# Side-chain swaps in an antibody Fv against an addiction module protein

The target is an addiction module protein from Gammaproteobacteria.

Target sequence: MSAQTLRQQVHHIADELPPEATWDDVLYQVELHASIERGLAQVRAGNTIPAEDVRAQLQAELKATQ

Starting Fv, with VH and VL each numbered sequentially: VH: QVQLQESGPGLVKPSQTLSLTCSFSGFSLSSSSVAVGWIRQPSGKGLEWLAHIRSSGTAYYNPSLKSRLTISKDTSKNQVSLKITSVTAADTAVYFCARVNLRIGALDSWGQGTLVTVSS VL: DIQMTQSTSSLSASVGDRVTITCRASQSISHILNWYQQKPGKAVKLLIYWAAVLHSGVPSRFSGSGSGTDYTLTISSLQQEDFATYFCQQFSIFQQTFGQGTKLEIK

This is the structural model for those sequences.
Amino acid sequence: MSAQTLRQQVHHIADELPPEATWDDVLYQVELHASIERGLAQVRAGNTIPAEDVRAQLQAELKATQ
Amino acid sequence: QVQLQESGPGLVKPSQTLSLTCSFSGFSLSSSSVAVGWIRQPSGKGLEWLAHIRSSGTAYYNPSLKSRLTISKDTSKNQVSLKITSVTAADTAVYFCARVNLRIGALDSWGQGTLVTVSS
Amino acid sequence: DIQMTQSTSSLSASVGDRVTITCRASQSISHILNWYQQKPGKAVKLLIYWAAVLHSGVPSRFSGSGSGTDYTLTISSLQQEDFATYFCQQFSIFQQTFGQGTKLEIK
């Protein structure tokens, strides 16, 4: 993520919402952003992110939102 | 081995409806972590996203084309279909279907595309 | 709506060169920025997602970087098989937007 604050990021999500958007759409976008932030933090810490670890991490996060 | 294959009419006359089918294997559209989408490419031009559909049946459309597009799925057949109404020469393109990996927000597997020509 | 611009439509280079392809968003975006490779007669391939994460099986000579509005794809030492067209893409669940593409050609 860039130097943007969490508030700025949430405002960008809101600005993207079309009139027909649902709460499930908002939840998905927030979870995707959170997953990206966690994944990039792993790269900055010098960790390699295997594709399987990313999939398992995202799968668990998506199931937790249901 | 995820595979997707497009099928379509090859040639369509102006004002008619273009119908495309994506048949895929190696994954199921019953998972909430995937969607299937359609992308087109006119000759010598860039890629244009058309639509995608999730396992729930929720569909998302390119706003500039939304009035002419319908995407649908048949989960048991591993198929996704796209219809484009009132076609013109501007709809001549190679049409691709692709798997959307919703876990990462990217198209991680693509078909090879099928050419559709709109001509009198 | 977000527009993605690849200002260079064609780029000539030699095997072994370091190549950089740029992509600009019309407004600041998060890291939901992807890169794809297209070759004639082959399926389009995902190279990089989240601006910088290599997709499985992609050679390490490919790298991505950028933030806000400006993003780059770099090939550190160009190989014969890398001559292709490269597209950037911004993704959201509501819509997807591709850049116009940059064709990388043999010099």

All structures and binding outcomes here are computed predictions, not measurements.

Candidate 1. The binding prediction for lysine in place of VH Arg103 is essentially no change, so the starting design remains the baseline. Both side chains only graze the target from CDR-H3, near its Leu32, which suggests that neither contributes much.

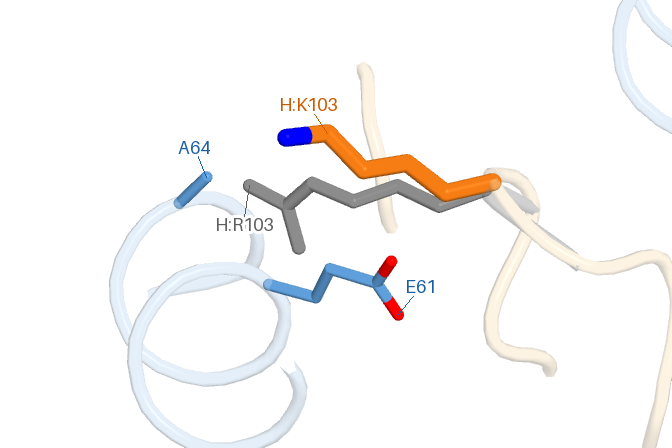
VH Arg103 (gray) and its lysine replacement (orange), overlaid in the candidate's pose near target Glu61 and Ala64 (blue). These views use one predicted model apiece and draw its polar contacts as dashes; the text counts only contacts that most of the models share.

Candidate 2. Tyrosine in place of VL Ser30 is predicted to make a better binder, and it joins the baseline. In CDR-L1, serine hydrogen-bonds to target His33. With the pose shifted, tyrosine lies against target Gln8, Gln9, His12 and His33, while VL Ile2 also reaches His12. The broad ring probably helps by spanning helical surfaces that serine cannot bridge.

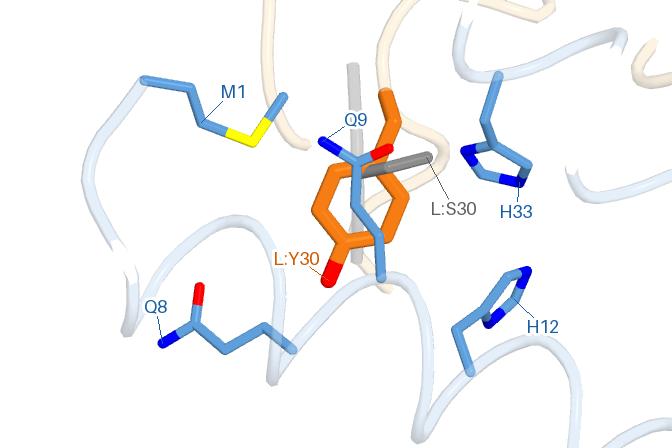
Tyrosine in place of VL Ser30, with target Gln8, Gln9, His12 and His33.

Candidate 3. The modelled effect of isoleucine in place of VL Trp50 is greatly reduced engagement. The CDR-L2 tryptophan covers target Ser35 and Ile36, whereas isoleucine meets only Ile36. VL Tyr30 gains hydrogen bonds as the pose moves but gives up some packing. The indole's wide face seems hard to replace, and it stays.

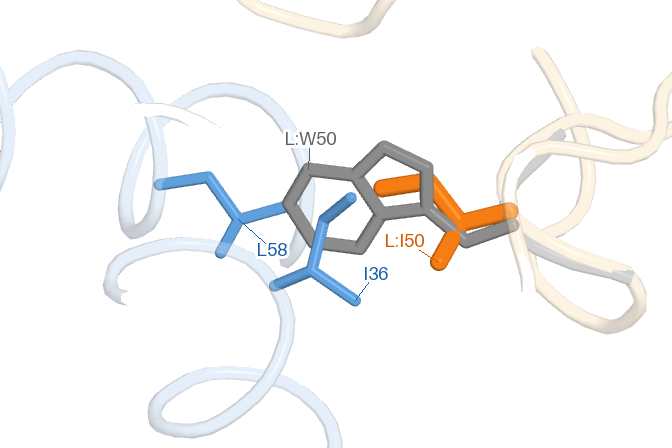
Isoleucine overlaid on VL Trp50, with target Ile36 and Leu58.

Candidate 4. Lysine in place of VH Tyr60 yields a binder expected to grip less firmly. This CDR-H2 tyrosine both rests against and hydrogen-bonds to target Asp25. Lysine forms a salt bridge there, but the pose shifts and the bridge from VH Lys66 to target Glu20 disappears. Pairing charges is apparently no substitute for the phenol.

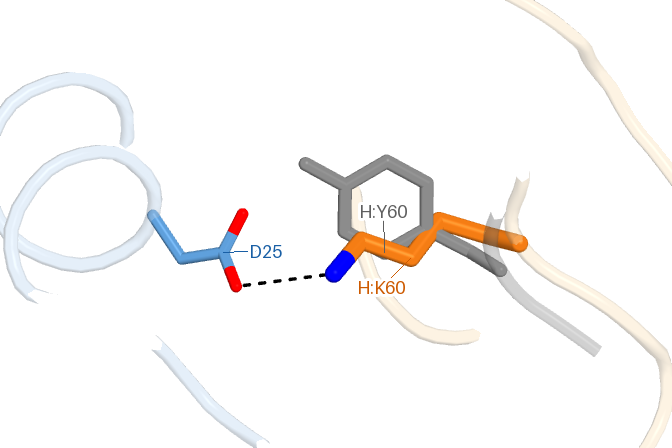
Lysine in place of VH Tyr60, with target Asp25.

Candidate 5. With phenylalanine in place of VH Gly105, predicted affinity falls sharply. The CDR-H3 glycine lies just within reach of target Tyr28 and Leu32. The candidate cannot be placed reliably on the target, plausibly because there is no room here for a ring.

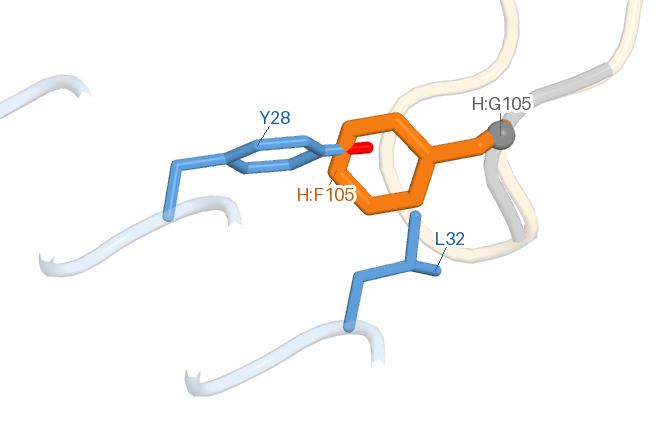
Phenylalanine in place of VH Gly105, laid onto the baseline pose beside target Tyr28 and Leu32.

Candidate 6. Glutamate in place of VL Phe94 greatly reduces computed binding. From CDR-L3, phenylalanine nestles against the target's loop residues Leu17, Pro18 and Ala21 and its helical Asp25. No dependable pose emerges with glutamate, whose charge probably suits neither the nonpolar patch nor the neighbouring carboxylate.

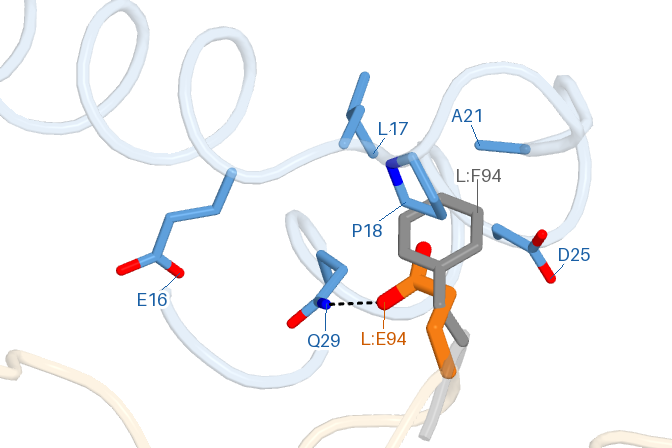
Glutamate in place of VL Phe94, with target Leu17, Pro18, Ala21 and Asp25.

Candidate 7. The prediction for phenylalanine in place of VL Ile29 is a loss. Isoleucine has no lasting contact with the target, and the ring merely brushes target Glu16. Meanwhile VL Tyr30 leaves target Gln8 and VL His31 leaves target Leu40, so the added bulk may unsettle CDR-L1.

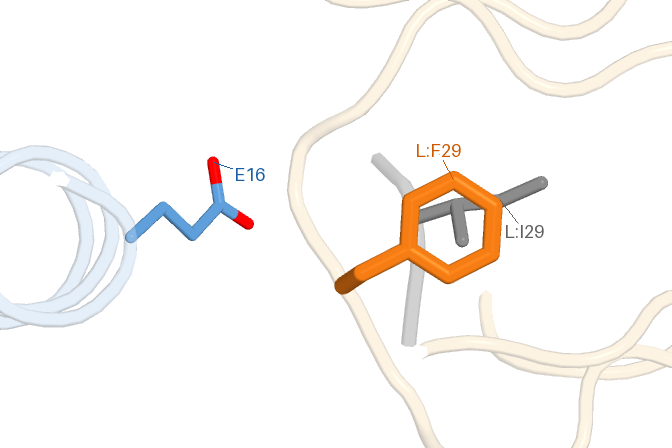
Phenylalanine overlaid on VL Ile29, with target Glu16.

Candidate 8. Against the baseline, leucine in place of VH Tyr60 is predicted to make a poorer binder. Leucine cannot supply the hydrogen bond to target Asp25 and settles against target Glu20 instead. Taken with the lysine result, this suggests a position that wants a ring and a donor together.

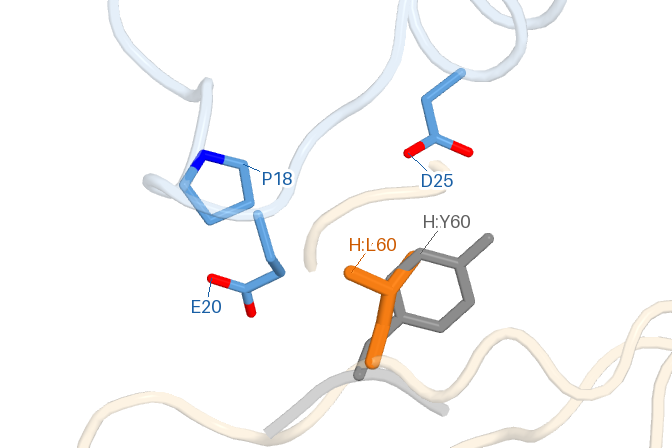
Leucine in place of VH Tyr60, with target Pro18, Glu20 and Asp25.

Candidate 9. With valine in place of VL Phe91, modelled engagement is much reduced. The CDR-L3 ring presses against target Tyr28 and Leu32, while valine keeps no steady hold on the target. It is nonpolar too, but evidently too short to reach the helix.

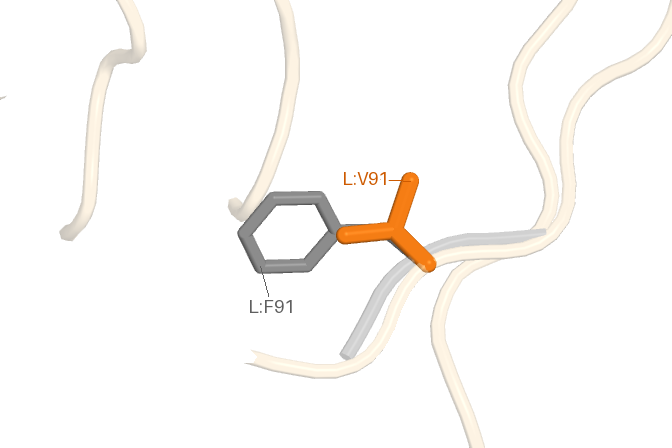
Valine overlaid on VL Phe91, with no target residue drawn.

Candidate 10. Tyrosine in place of VL Phe94 yields a far weaker predicted grip. The ring keeps target Pro18 and Asp25 but loses Leu17 and Ala21, and the shifted pose draws VL Tyr30 off target Gln8 and Gln9. Even one hydroxyl seems too polar or too bulky for this site.

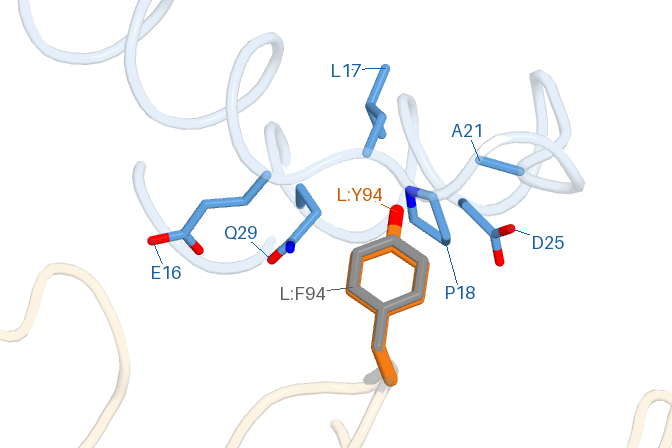
Tyrosine overlaid on VL Phe94, with target Leu17, Pro18, Ala21 and Asp25.

Candidate 11. With tyrosine in place of VL Ala52, computed affinity rises, and the swap is carried forward. Alanine makes no sustained contact from CDR-L2, but tyrosine reaches Leu40 on a target helix. VL Gln27 also picks up target His12. The gain probably comes from covering more nonpolar surface without disturbing the pose.

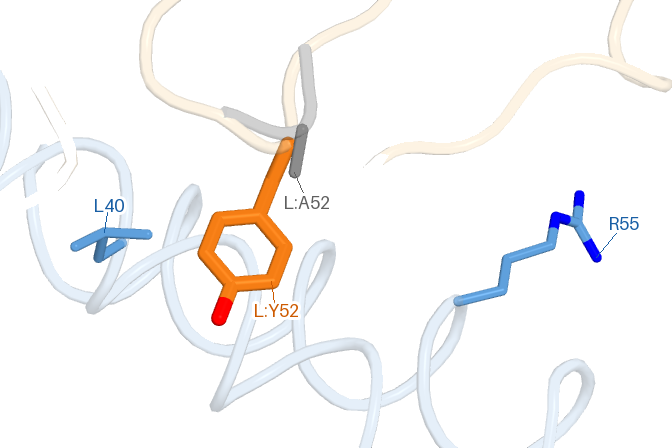
Tyrosine in place of VL Ala52, with target Leu40 and Arg55.

Candidate 12. Tyrosine in place of VL Phe91 reduces predicted binding. Packing against target Tyr28 and Leu32 gives way to a hydrogen bond with Tyr28, and VL Trp50 slips off target Ser35. As with valine, the lost nonpolar fit is the likely cost, and the new bond does not appear to repay it.

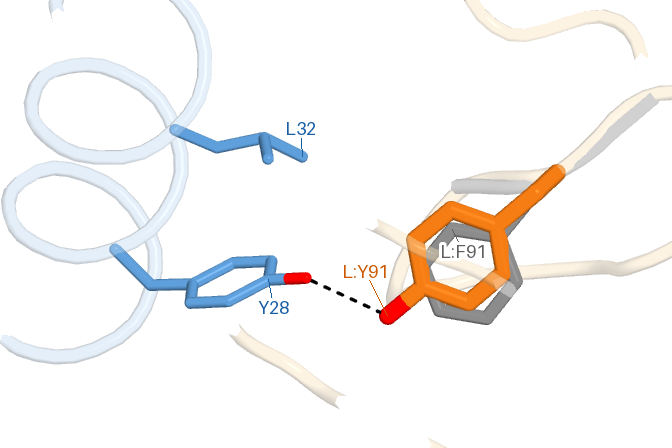
Tyrosine overlaid on VL Phe91, with target Tyr28 and Leu32.

Candidate 13. The prediction for lysine in place of VL Phe94 is a large loss. Phenylalanine sits against target Leu17, Pro18, Ala21 and Asp25, whereas lysine leaves the binder's placement uncertain. Since both charges and a hydroxyl fare badly, the site appears to need a nonpolar partner despite the nearby acid.

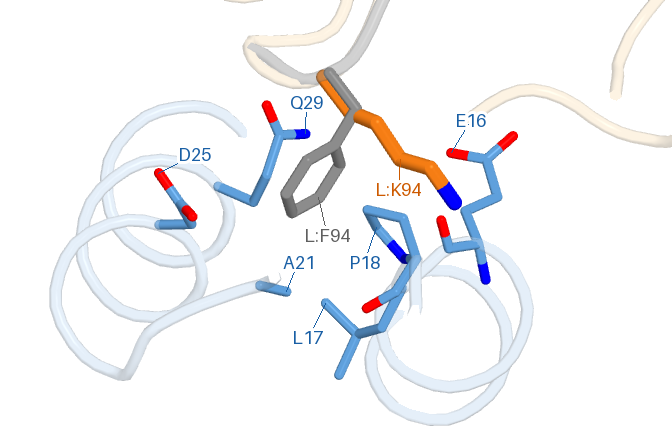
Lysine in place of VL Phe94, laid onto the baseline pose beside target Leu17, Pro18, Ala21 and Asp25.

Candidate 14. Isoleucine in place of VH Leu102 is predicted to make a far poorer binder. Both isomers touch target Tyr28 from CDR-H3, but only leucine makes the backbone hydrogen bond to it. The backbone bond between VL Ile93 and target Gln29 also goes. Branching nearer the main chain may distort the geometry these bonds need.

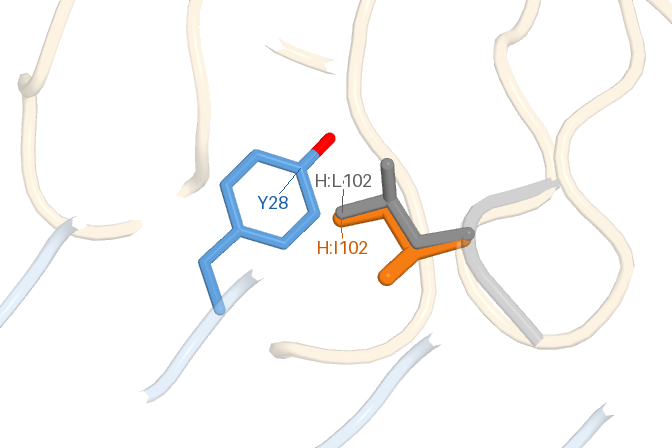
Isoleucine overlaid on VH Leu102, with target Tyr28.

Candidate 15. Lysine in place of VH Tyr60, now on the baseline carrying VL Tyr52, again lowers modelled engagement. A salt bridge replaces the hydrogen bond to target Asp25, this time with nothing lost elsewhere. The contacts alone do not explain the drop, though desolvating and ordering a flexible lysine may be costly.

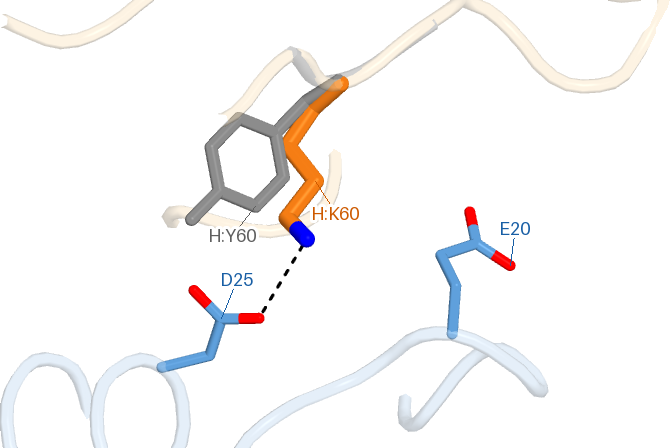
Lysine overlaid on VH Tyr60, with target Glu20 and Asp25.

Candidate 16. Glutamine in place of VL Tyr30 gives a binder expected to hold the target less firmly. Glutamine keeps contact with target His12 and makes a backbone hydrogen bond to His33, but no longer covers Gln8 and Gln9. Like serine, it seems to lack the breadth this surface rewards.

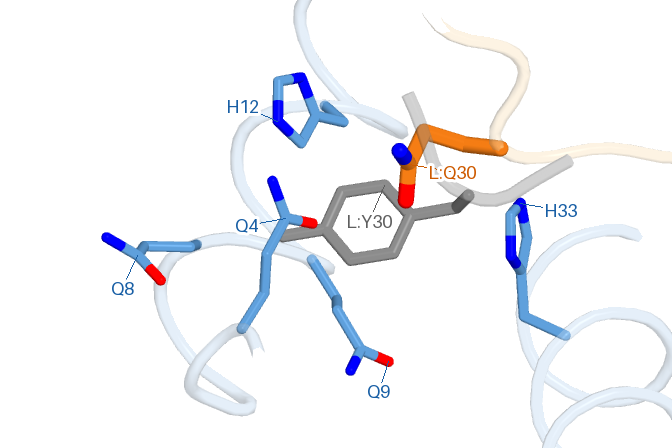
Glutamine in place of VL Tyr30, with target Gln8, Gln9, His12 and His33.

Candidate 17. With threonine in place of VL Ile32, predicted affinity rises, and the swap is kept. Isoleucine packs against target Leu32, His33 and Ile36, which threonine only skims. As the pose adjusts, VL His31 gains target Ile36 and VL Gln27 loses target His12. A smaller side chain may let CDR-L1 settle better, but the contacts give no clear explanation.

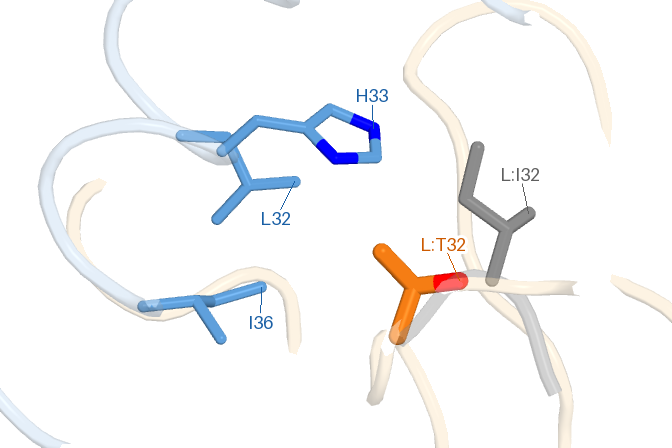
Threonine in place of VL Ile32, with target Leu32, His33 and Ile36.

The best design overall is candidate 17, which carries VL Tyr30, Thr32 and Tyr52. Its interface is confidently modelled, and it is predicted to bind far better than the start.

Final Fv: VH: QVQLQESGPGLVKPSQTLSLTCSFSGFSLSSSSVAVGWIRQPSGKGLEWLAHIRSSGTAYYNPSLKSRLTISKDTSKNQVSLKITSVTAADTAVYFCARVNLRIGALDSWGQGTLVTVSS VL: DIQMTQSTSSLSASVGDRVTITCRASQSIYHTLNWYQQKPGKAVKLLIYWAYVLHSGVPSRFSGSGSGTDYTLTISSLQQEDFATYFCQQFSIFQQTFGQGTKLEIK

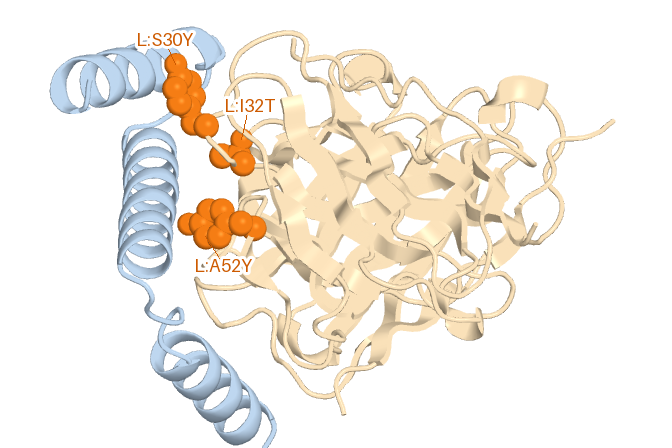
The final complex, with the target pale blue, the binder pale orange and the side chains that differ from the start as orange spheres.

Against this target, the predictions favor aromatic side chains matched to their sites. Plain phenylalanine suits VL 91, against target Tyr28 and Leu32, and VL 94, against the target loop around Pro18. Tryptophan suits VL 50, over target Ser35 and Ile36. Tyrosines widen the interface at VL 30, around target His12 and His33, and at VL 52, which in the final design covers target Gly39, Leu40 and Val43 and hydrogen-bonds to the Leu40 backbone. At VL 32, the smaller threonine is preferred to isoleucine.

In VH, the predictions favor Tyr60 as the partner for target Asp25, with framework Lys66 bridging to target Glu20, and Leu102 with its backbone bond to target Tyr28. They argue against charge at VL 94, hydroxyls on either phenylalanine, smaller aliphatic residues at VL 50 and 91, lysine or leucine at VH 60, beta branching at VH 102, and bulky rings at VH 105 or VL 29.